The target is a DUF3530 domain-containing protein from Gammaproteobacteria.

Target sequence: MRKQIVGCLLSVSILMGHEVLASDLEKEKRWADQVVDALMDGEEHYLNDGKSDFLSLVTENAEGDTPYGAVVMHGSGVHPNWSTIVQPLRVGLTEQGWHTISIQMPVLANDATHDEYTEVFPEVPARIDAAIKYLKEEMDVKRVVLIAHSLGSSMTAYHLSLNKPEVDGFVAIGMGGGGSAPERNTLEHLKKIDMPMLDLFGSDDLESVTKSSLARKESQSHNAAYEQVVEEGADHFFDGEEDALLNHVTNWLTKQKTSWQ

Starting nanobody, numbered sequentially along the chain: EVQLLESGGGEVQPGGSLRLSCAASGFISKYDQLSWYRQAPGKQREWVSVIIGGSETFYAESVKGRFTISRDNAKNTLYLQMSSLRAEDTAVYYCARNSGYVDEDTPPSWGQGTLVTVKP

In silico complex, binder last:
Amino acid sequence: MRKQIVGCLLSVSILMGHEVLASDLEKEKRWADQVVDALMDGEEHYLNDGKSDFLSLVTENAEGDTPYGAVVMHGSGVHPNWSTIVQPLRVGLTEQGWHTISIQMPVLANDATHDEYTEVFPEVPARIDAAIKYLKEEMDVKRVVLIAHSLGSSMTAYHLSLNKPEVDGFVAIGMGGGGSAPERNTLEHLKKIDMPMLDLFGSDDLESVTKSSLARKESQSHNAAYEQVVEEGADHFFDGEEDALLNHVTNWLTKQKTSWQ
Amino acid sequence: EVQLLESGGGEVQPGGSLRLSCAASGFISKYDQLSWYRQAPGKQREWVSVIIGGSETFYAESVKGRFTISRDNAKNTLYLQMSSLRAEDTAVYYCARNSGYVDEDTPPSWGQGTLVTVKP
Repeated sequence: MRKQIVGCLLSVSILMGHEVLASDLEKEKRWADQVVDALMDGEEHYLNDGKSDFLSLVTENAEGDTPYGAVVMHGSGVHPNWSTIVQPLRVGLTEQGWHTISIQMPVLANDATHDEYTEVFPEVPARIDAAIKYLKEEMDVKRVVLIAHSLGSSMTAYHLSLNKPEVDGFVAIGMGGGGSAPERNTLEHLKKIDMPMLDLFGSDDLESVTKSSLARKESQSHNAAYEQVVEEGADHFFDGEEDALLNHVTNWLTKQKTSWQ
Repeated sequence: EVQLLESGGGEVQPGGSLRLSCAASGFISKYDQLSWYRQAPGKQREWVSVIIGGSETFYAESVKGRFTISRDNAKNTLYLQMSSLRAEDTAVYYCARNSGYVDEDTPPSWGQGTLVTVKP
């Protein structure tokens, strides 16, 4: 820049070119190392969201090749082999004709509040899309269902509403009504989701889940392929109710297979 | 409101062992995230270990293989078993509870801390 005073402008441009992730990648690495060391079912596979590598667990259908694949997504602050919801489904569905890929959702430090998680929602779409791509391109999957627990279901609804990825169904487990921030406004996101959906929760789930159930159903009133199911006696984690969890999800998936015929 | 009280700190020789306890008063769900943190003199508080879902445990790299976190639901108590202690483990140790699965904004609960001193 020999003809211009560009030093200050050039410095500002360089600084403005940096992207800052809200998520805690050190925590993800700690989880990934320990999850992989203890893994008994499926295989680790690192995907890339365009900014960082993140852990996924790929578990093949027990009977071999299948056109059906599920992306499994955990709730806040945990990992792809989480013992509740995630592990029972990522393993159990492979006995029901499905490949599964369970992915590391963005996480914050252990002392982060629920509201602080709003900052990681923009990181979610690229991770879900990487998992969909892997199922379709590397495992020859033709029908993809997104299966998500708790905060992960709000993150998934955000992506589905905003970006309309090509998927064939959505299973939300323990979904709340969300918050007021635009990213967190799950009820508004639901109004824009048109694919077949299962909205599954327990009668003993969190107040935010049980109290919002009618509002979630109303937000889906345009969708003839929406189903809300309550498991009597189940809590937010379906603890001790893993068979009921798997049965509800499998029964709904079987209905979808019939419609795809 | 949940209140947390640490105990079991004290002086120990290098290579020694201590067991920290964190007694909780009030409701603690088995799904809460229960953690140990520590703060050495002049340093920022750092995460040490967490137990989630009542049984899944994770550790900072600096303590992995030497420290064990556990929980006794009947006694409503969190533990940190520390072994092969080193001078750099000298710190005030805090327990913390985070209910990150609750939809409402519930701030973490913190104990008052217990001092662990590993003699030089």

Every structure and outcome here comes from computation, and no binding has been measured.

## Asparagine at 54

What does Gly54→Asn do in the nanobody's CDR2 loop? The starting design, our first baseline, cannot be placed reliably on the target, so Gly54 has no known partners.

The prediction hardly moves, and the baseline stays. The variant's placement is just as uncertain, leaving no contacts to interpret.

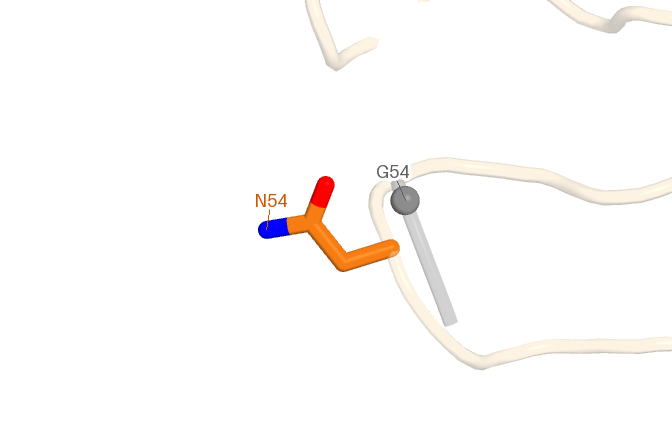
Gly54→Asn, with the old binder overlaid on the new pose; close-ups show old side chains in gray, new ones in orange and target residues in blue, though none is near enough here. These views use one predicted model apiece and draw its polar contacts as dashes; only those that persist from model to model count as bonds in the text.

## Asparagine at 59

Does Tyr59→Asn, which trades a CDR2 ring with no assigned contacts for a small amide, make a difference?

The variant comes out about level in silico and is set aside. Asn59 only grazes the target's Arg30.

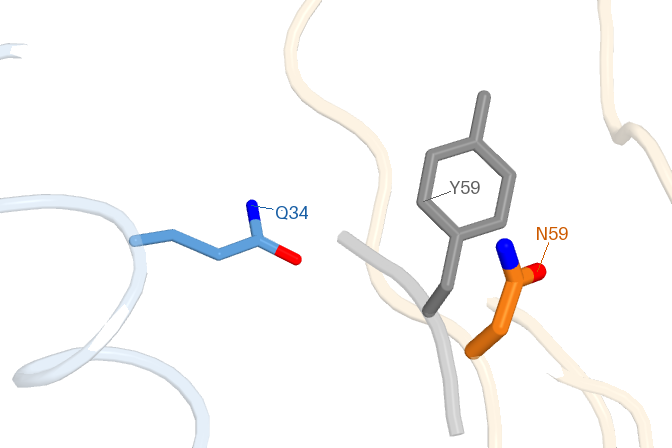
Tyr59→Asn, shown with the target's Gln34.

## Threonine at 59

How about Tyr59→Thr, which gives the same position a short, branched side chain?

Again the predicted result is about the same, and tyrosine stays. Thr59 finds no consistent partner on the target. Both substitutions suggest that this side chain matters little in the starting design.

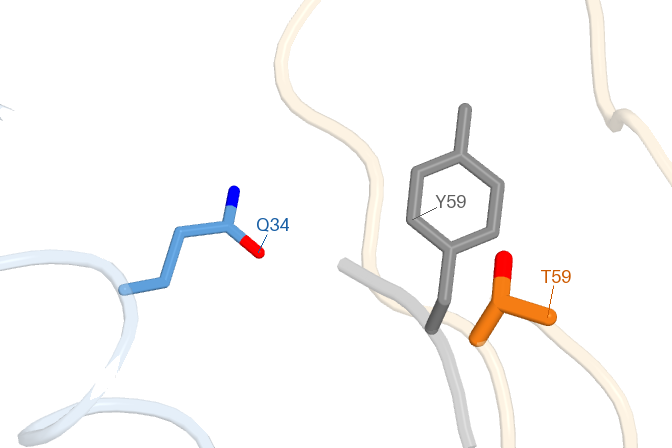
Tyr59→Thr, shown with the target's Gln34.

## Glycine at 52

What happens when Ile52→Gly removes a hydrophobic CDR2 side chain whose partners are unknown?

The variant is predicted to bind more weakly and is dropped. Neither design has a trustworthy pose, so contacts cannot say why. Lost nonpolar surface and a floppier loop are both possibilities.

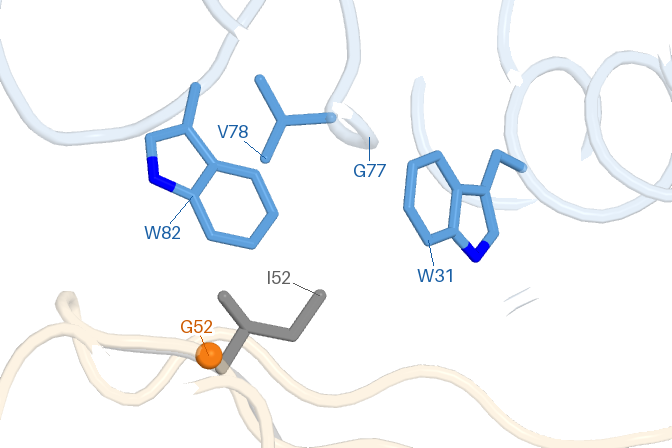
Ile52→Gly, with target residues Trp31, Gly77, Val78 and Trp82.

## Asparagine at 56

Does it matter if Glu56→Asn makes an acidic CDR2 residue shorter and neutral? Glu56 has no dependable contacts in the starting model.

This mutation is expected to hurt, so glutamate stays. Its charge or reach may be useful, but the variant's pose is too uncertain to tell.

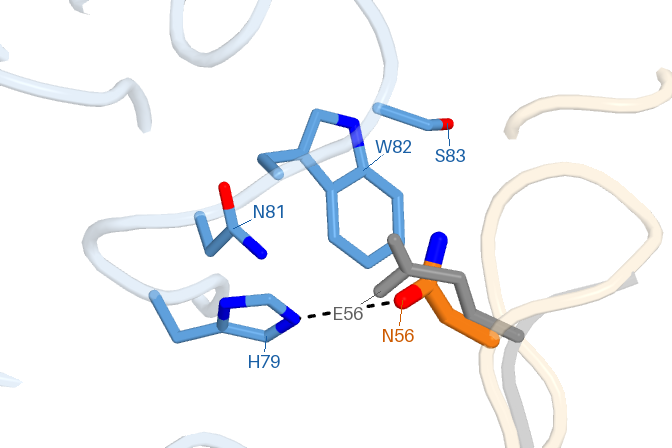
Glu56→Asn, with target residues His79, Asn81, Trp82 and Ser83.

## Arginine at 100, serine at 101

What do Gly100→Arg and Tyr101→Ser do together? They add a positive charge and remove a ring in CDR3, where neither original residue has an established partner.

The pair roughly ties with the baseline in the prediction and is not kept. The nanobody still has no settled position, so the tie says little about either residue.

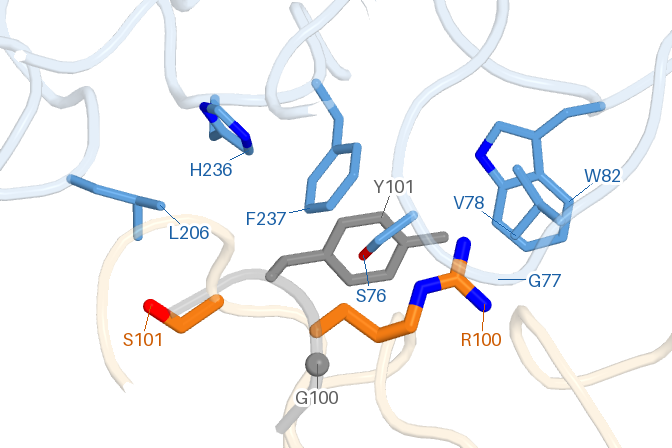
Gly100→Arg and Tyr101→Ser, with target residues including Ser76, Trp82, His236 and Phe237.

## Methionine at 56, tryptophan at 101

How does the design respond to Glu56→Met in CDR2 plus Tyr101→Trp in CDR3? Both add nonpolar surface at positions whose contacts are unresolved.

The variant underperforms in silico and is discarded. No reliable pose emerges to explain this. The result echoes the earlier loss of Glu56, although the tryptophan could also be responsible.

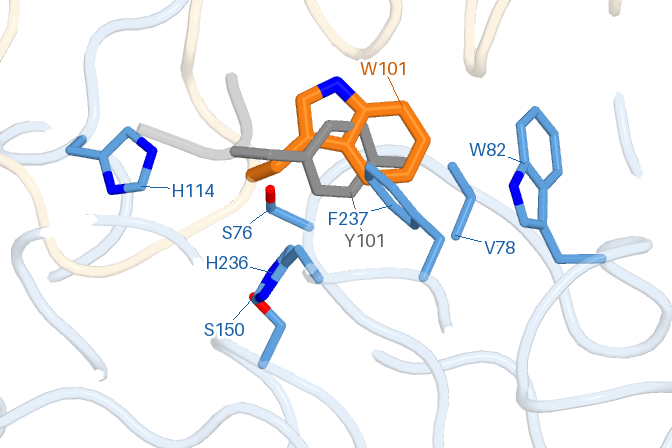
Tyr101→Trp, with target residues including Ser76, Trp82, His236 and Phe237.

## Phenylalanine at 52

What if Ile52→Phe puts an aromatic ring in place of the CDR2 isoleucine, whose contacts remain unknown?

This variant comes out ahead in the prediction and becomes the baseline. Phe52 rests against the target's Trp31 and Trp82. Tryptophans offer broad nonpolar faces, so the ring plausibly gives CDR2 a hydrophobic foothold, something glycine could not supply.

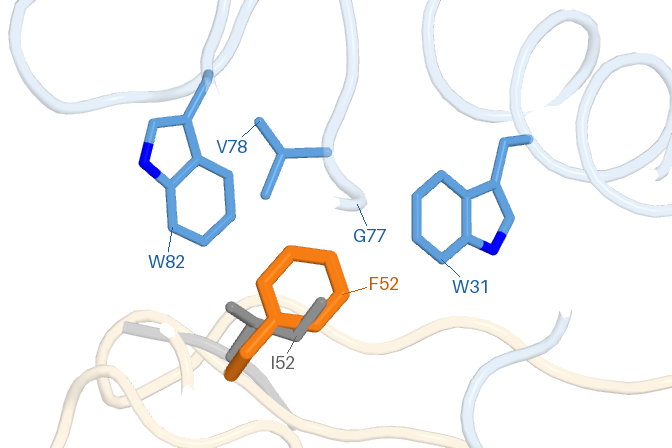
Ile52→Phe, with target residues Trp31, Gly77, Val78 and Trp82.

## Proline at 53, leucine at 100

What comes of replacing two glycines, with Gly53→Pro in CDR2 and Gly100→Leu in CDR3? In the baseline, Gly53 just brushes the target's Trp82, and Gly100 its Phe237.

The variant is predicted to bind far more tightly, and both mutations join the baseline. Pro53 lies against the target's Phe237 while its backbone hydrogen-bonds to Trp82. Leu100 settles against the target's Ser76 and Tyr117.

Other binder residues adjust. Phe52 trades the target's Trp82 for Val78, and Asp105 gains packing against its Thr113. Meanwhile, Tyr31 loses a hydrogen bond to the target's Asp239, and Val102 loses contact with its His114. The new side chains probably fill space and steady their loops, but their contributions cannot be separated.

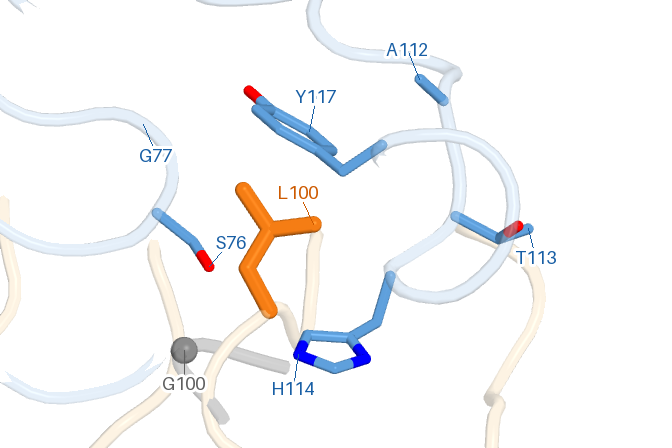
Gly100→Leu, with target residues including Ser76, Thr113, His114 and Tyr117.

## Tyrosine at 108

What is the effect of Pro108→Tyr, late in CDR3, where the proline leans on the target's Asp111?

The variant falls far behind in the prediction, so proline stays. Tyr108 keeps the Asp111 contact and adds packing and a hydrogen bond with the target's Asn110, but the binder's Asp105 loses its hydrogen bond to Thr113. Proline's rigid ring may hold CDR3 in a shape that is worth more than the added contacts.

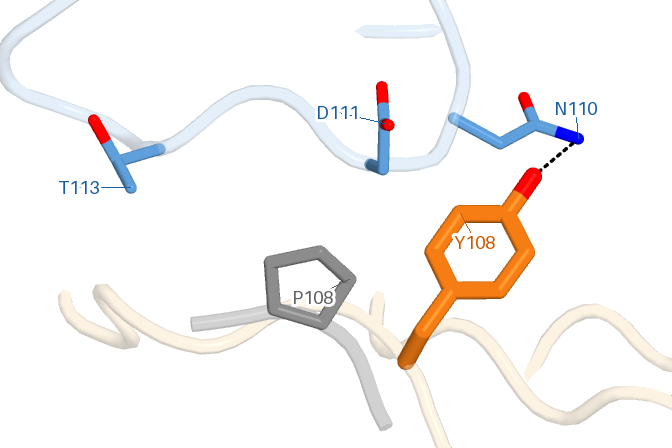
Pro108→Tyr, with target residues Asn110, Asp111 and Thr113.

## Serine at 58, histidine at 98

How do Phe58→Ser and Asn98→His fare together? In CDR2, Phe58 touches the target's Trp31, Gln34, Val35 and His79. In CDR3, Asn98 hydrogen-bonds to the target backbone at Asn110 and Ala112.

Predicted binding is about unchanged, and neither mutation is kept. Ser58 retains only Trp31, while His98 keeps the Ala112 bond and sits against the target's Asp111 and Ala112.

Elsewhere, the binder's Gln33 gains a bond to the backbone of target Asn110, and its Phe52 and Glu56 meet target Trp82. Phe52 leaves His79, however, and the binder's Pro53 and Tyr59 lose their backbone bonds to Trp82 and Gln34. Gains and losses may simply cancel.

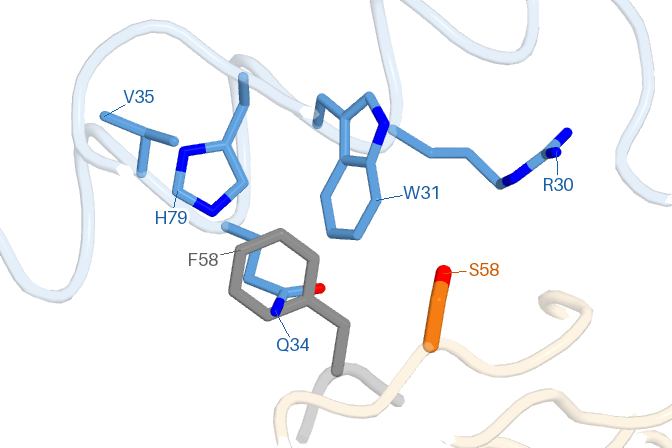
Phe58→Ser, with target residues Arg30, Trp31, Gln34, Val35 and His79.

## Phenylalanine at 101

What does removing one CDR3 hydroxyl with Tyr101→Phe do? Tyr101 hydrogen-bonds to the backbone of the target's Ser76 and nestles among Ser76, Ser150, His236 and Phe237.

The two designs perform about equally in silico, and tyrosine remains. Phe101 loses the bond but keeps those neighbors and adds the target's Gly75, Val78 and Trp82. The binder's Glu56 also gains packing against target His79, while its Asp105 loses packing against Thr113. The ring seems to do most of the work, or its extra contacts offset the missing bond.

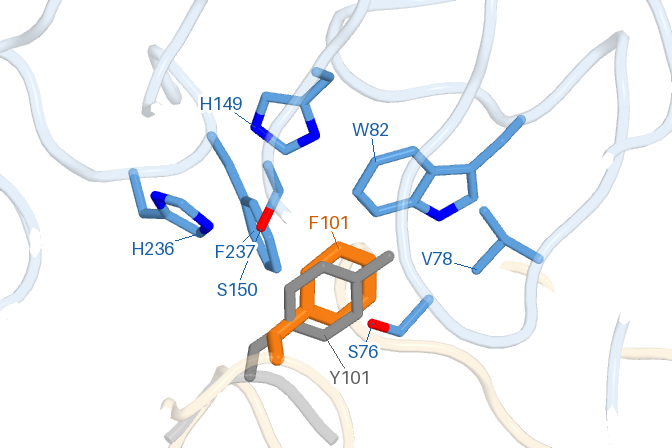
Tyr101→Phe, with target residues including Ser76, Trp82, Ser150, His236 and Phe237.

## Lysine at 105

What happens when Asp105→Lys reverses a charge in CDR3? Asp105 hydrogen-bonds to the target's Thr113 and to the backbone of His114 and Asp115, while lying close to Asp115's negative charge.

Weaker binding is predicted, and aspartate stays. Lys105 makes no lasting contact, and the binder's Pro53 loses its backbone bond to target Trp82. A short carboxylate can accept hydrogen bonds from backbone NH groups, which lysine's side chain cannot. Those bonds probably outweigh the nearby repulsion.

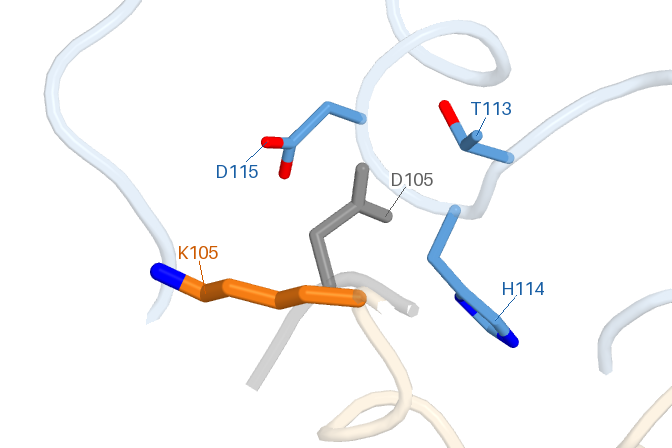
Asp105→Lys, with target residues Thr113, His114 and Asp115.

## Phenylalanine at 56

How does Glu56→Phe play out in CDR2, now that the glutamate is modelled with a hydrogen bond to the target's His79?

It is expected to hurt badly and is rejected. The nanobody can no longer be placed with confidence. Phenylalanine cannot replace that hydrogen bond, and the earlier asparagine and methionine variants also fit the idea that this site favors glutamate's reach and charge.

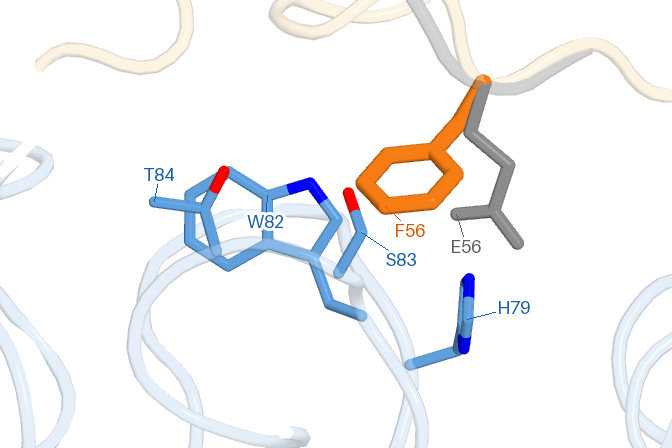
Glu56→Phe, overlaid on the earlier design's pose, with target residues His79, Trp82, Ser83 and Thr84.

## Leucine at 52

What does Phe52→Leu do to CDR2, where the ring currently touches the target's Trp31, Val78 and His79?

Leucine outperforms phenylalanine in silico and enters the baseline. Leu52 touches only Trp31, but the binder's Gln33 gains a bond to the backbone of target Asn110, and its Tyr101 reaches target Trp82. The binder's Asp105 gives up its packing against Thr113.

A smaller hydrophobic side chain may keep the foothold while letting other residues seat better. Leucine and the original isoleucine are never compared in the same background, so their relative merit remains open.

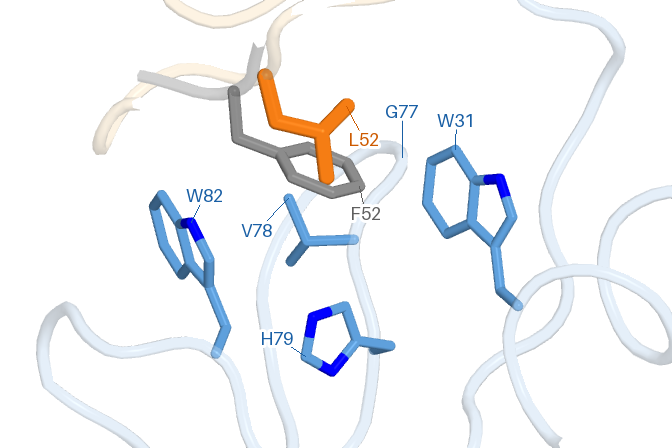
Phe52→Leu, with target residues Trp31, Gly77, Val78, His79 and Trp82.

## Glycine at 100, asparagine at 105

What follows from pairing Leu100→Gly with Asp105→Asn in CDR3? Leu100 contacts the target's Ser76, Thr113 and Tyr117, and Asp105 hydrogen-bonds along its Thr113 to Asp115 stretch.

The variant is predicted to bind much more weakly, and the baseline stands. Gly100 makes a backbone bond to the target's His114, but Asn105 has no stable partner. The binder's Asp103 lets go of target Leu206 and Glu207, while its Glu104 picks up His114 and a salt bridge to target Arg184. CDR3 appears to rearrange after losing two supports, though neither mutation can be blamed alone.

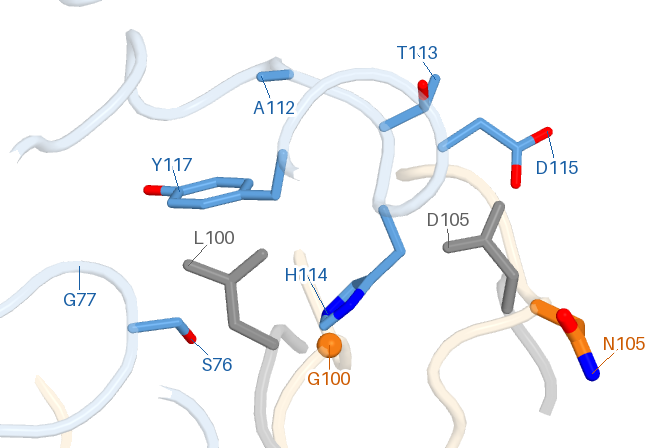
Leu100→Gly and Asp105→Asn, with target residues including Ser76, Thr113, His114, Asp115 and Tyr117.

## What this target wants

The best design carries Ile52→Leu, Gly53→Pro and Gly100→Leu. It comes out far ahead of the start in the prediction and has a confidently modelled interface.

Final sequence: EVQLLESGGGEVQPGGSLRLSCAASGFISKYDQLSWYRQAPGKQREWVSVILPGSETFYAESVKGRFTISRDNAKNTLYLQMSSLRAEDTAVYYCARNSLYVDEDTPPSWGQGTLVTVKP

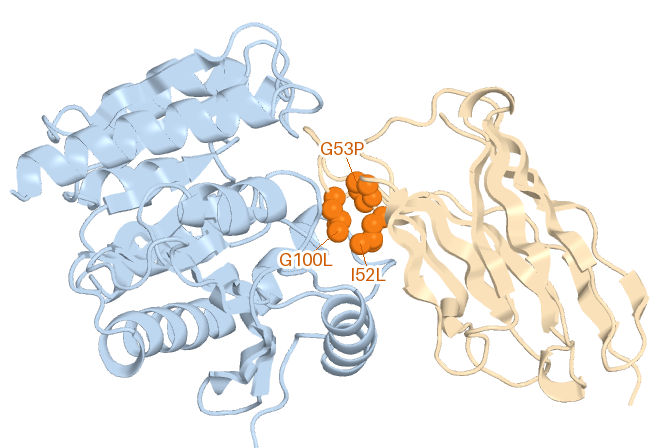
The final complex, with the target in pale blue, the binder in pale orange and side chains that differ from the start as orange spheres.

In CDR2, the predictions favor a medium-sized hydrophobic residue at 52 against the target's Trp31, and glutamate at 56 to reach its His79. They also favor proline at 53 together with leucine at 100, which meet the target's Phe237 and Tyr117, respectively.

In CDR3, tyrosine or phenylalanine suits position 101, beside the target's Ser76, His236 and Phe237. Aspartate at 105 suits the target's Thr113 to Asp115 stretch despite the like charge, and proline at 108 is preferred to tyrosine beside its Asp111.

Several untested positions also carry the modelled interface. The binder's Lys30 forms salt bridges with target Asp235 and Asp239, its Tyr31 rests against Leu206, His236 and Phe237, and its Asp103 hydrogen-bonds to the target at Glu207 and Ser208. Framework residues Tyr37, Trp47 and Trp110 gather around the target's Asn110 and Asp111.

The predictions argue against glycine at 52, replacing Glu56, lysine at 105, tyrosine at 108, and giving up Leu100 and Asp105 together. They appear to reward a good fit across whole loops more than extra contacts at any one residue.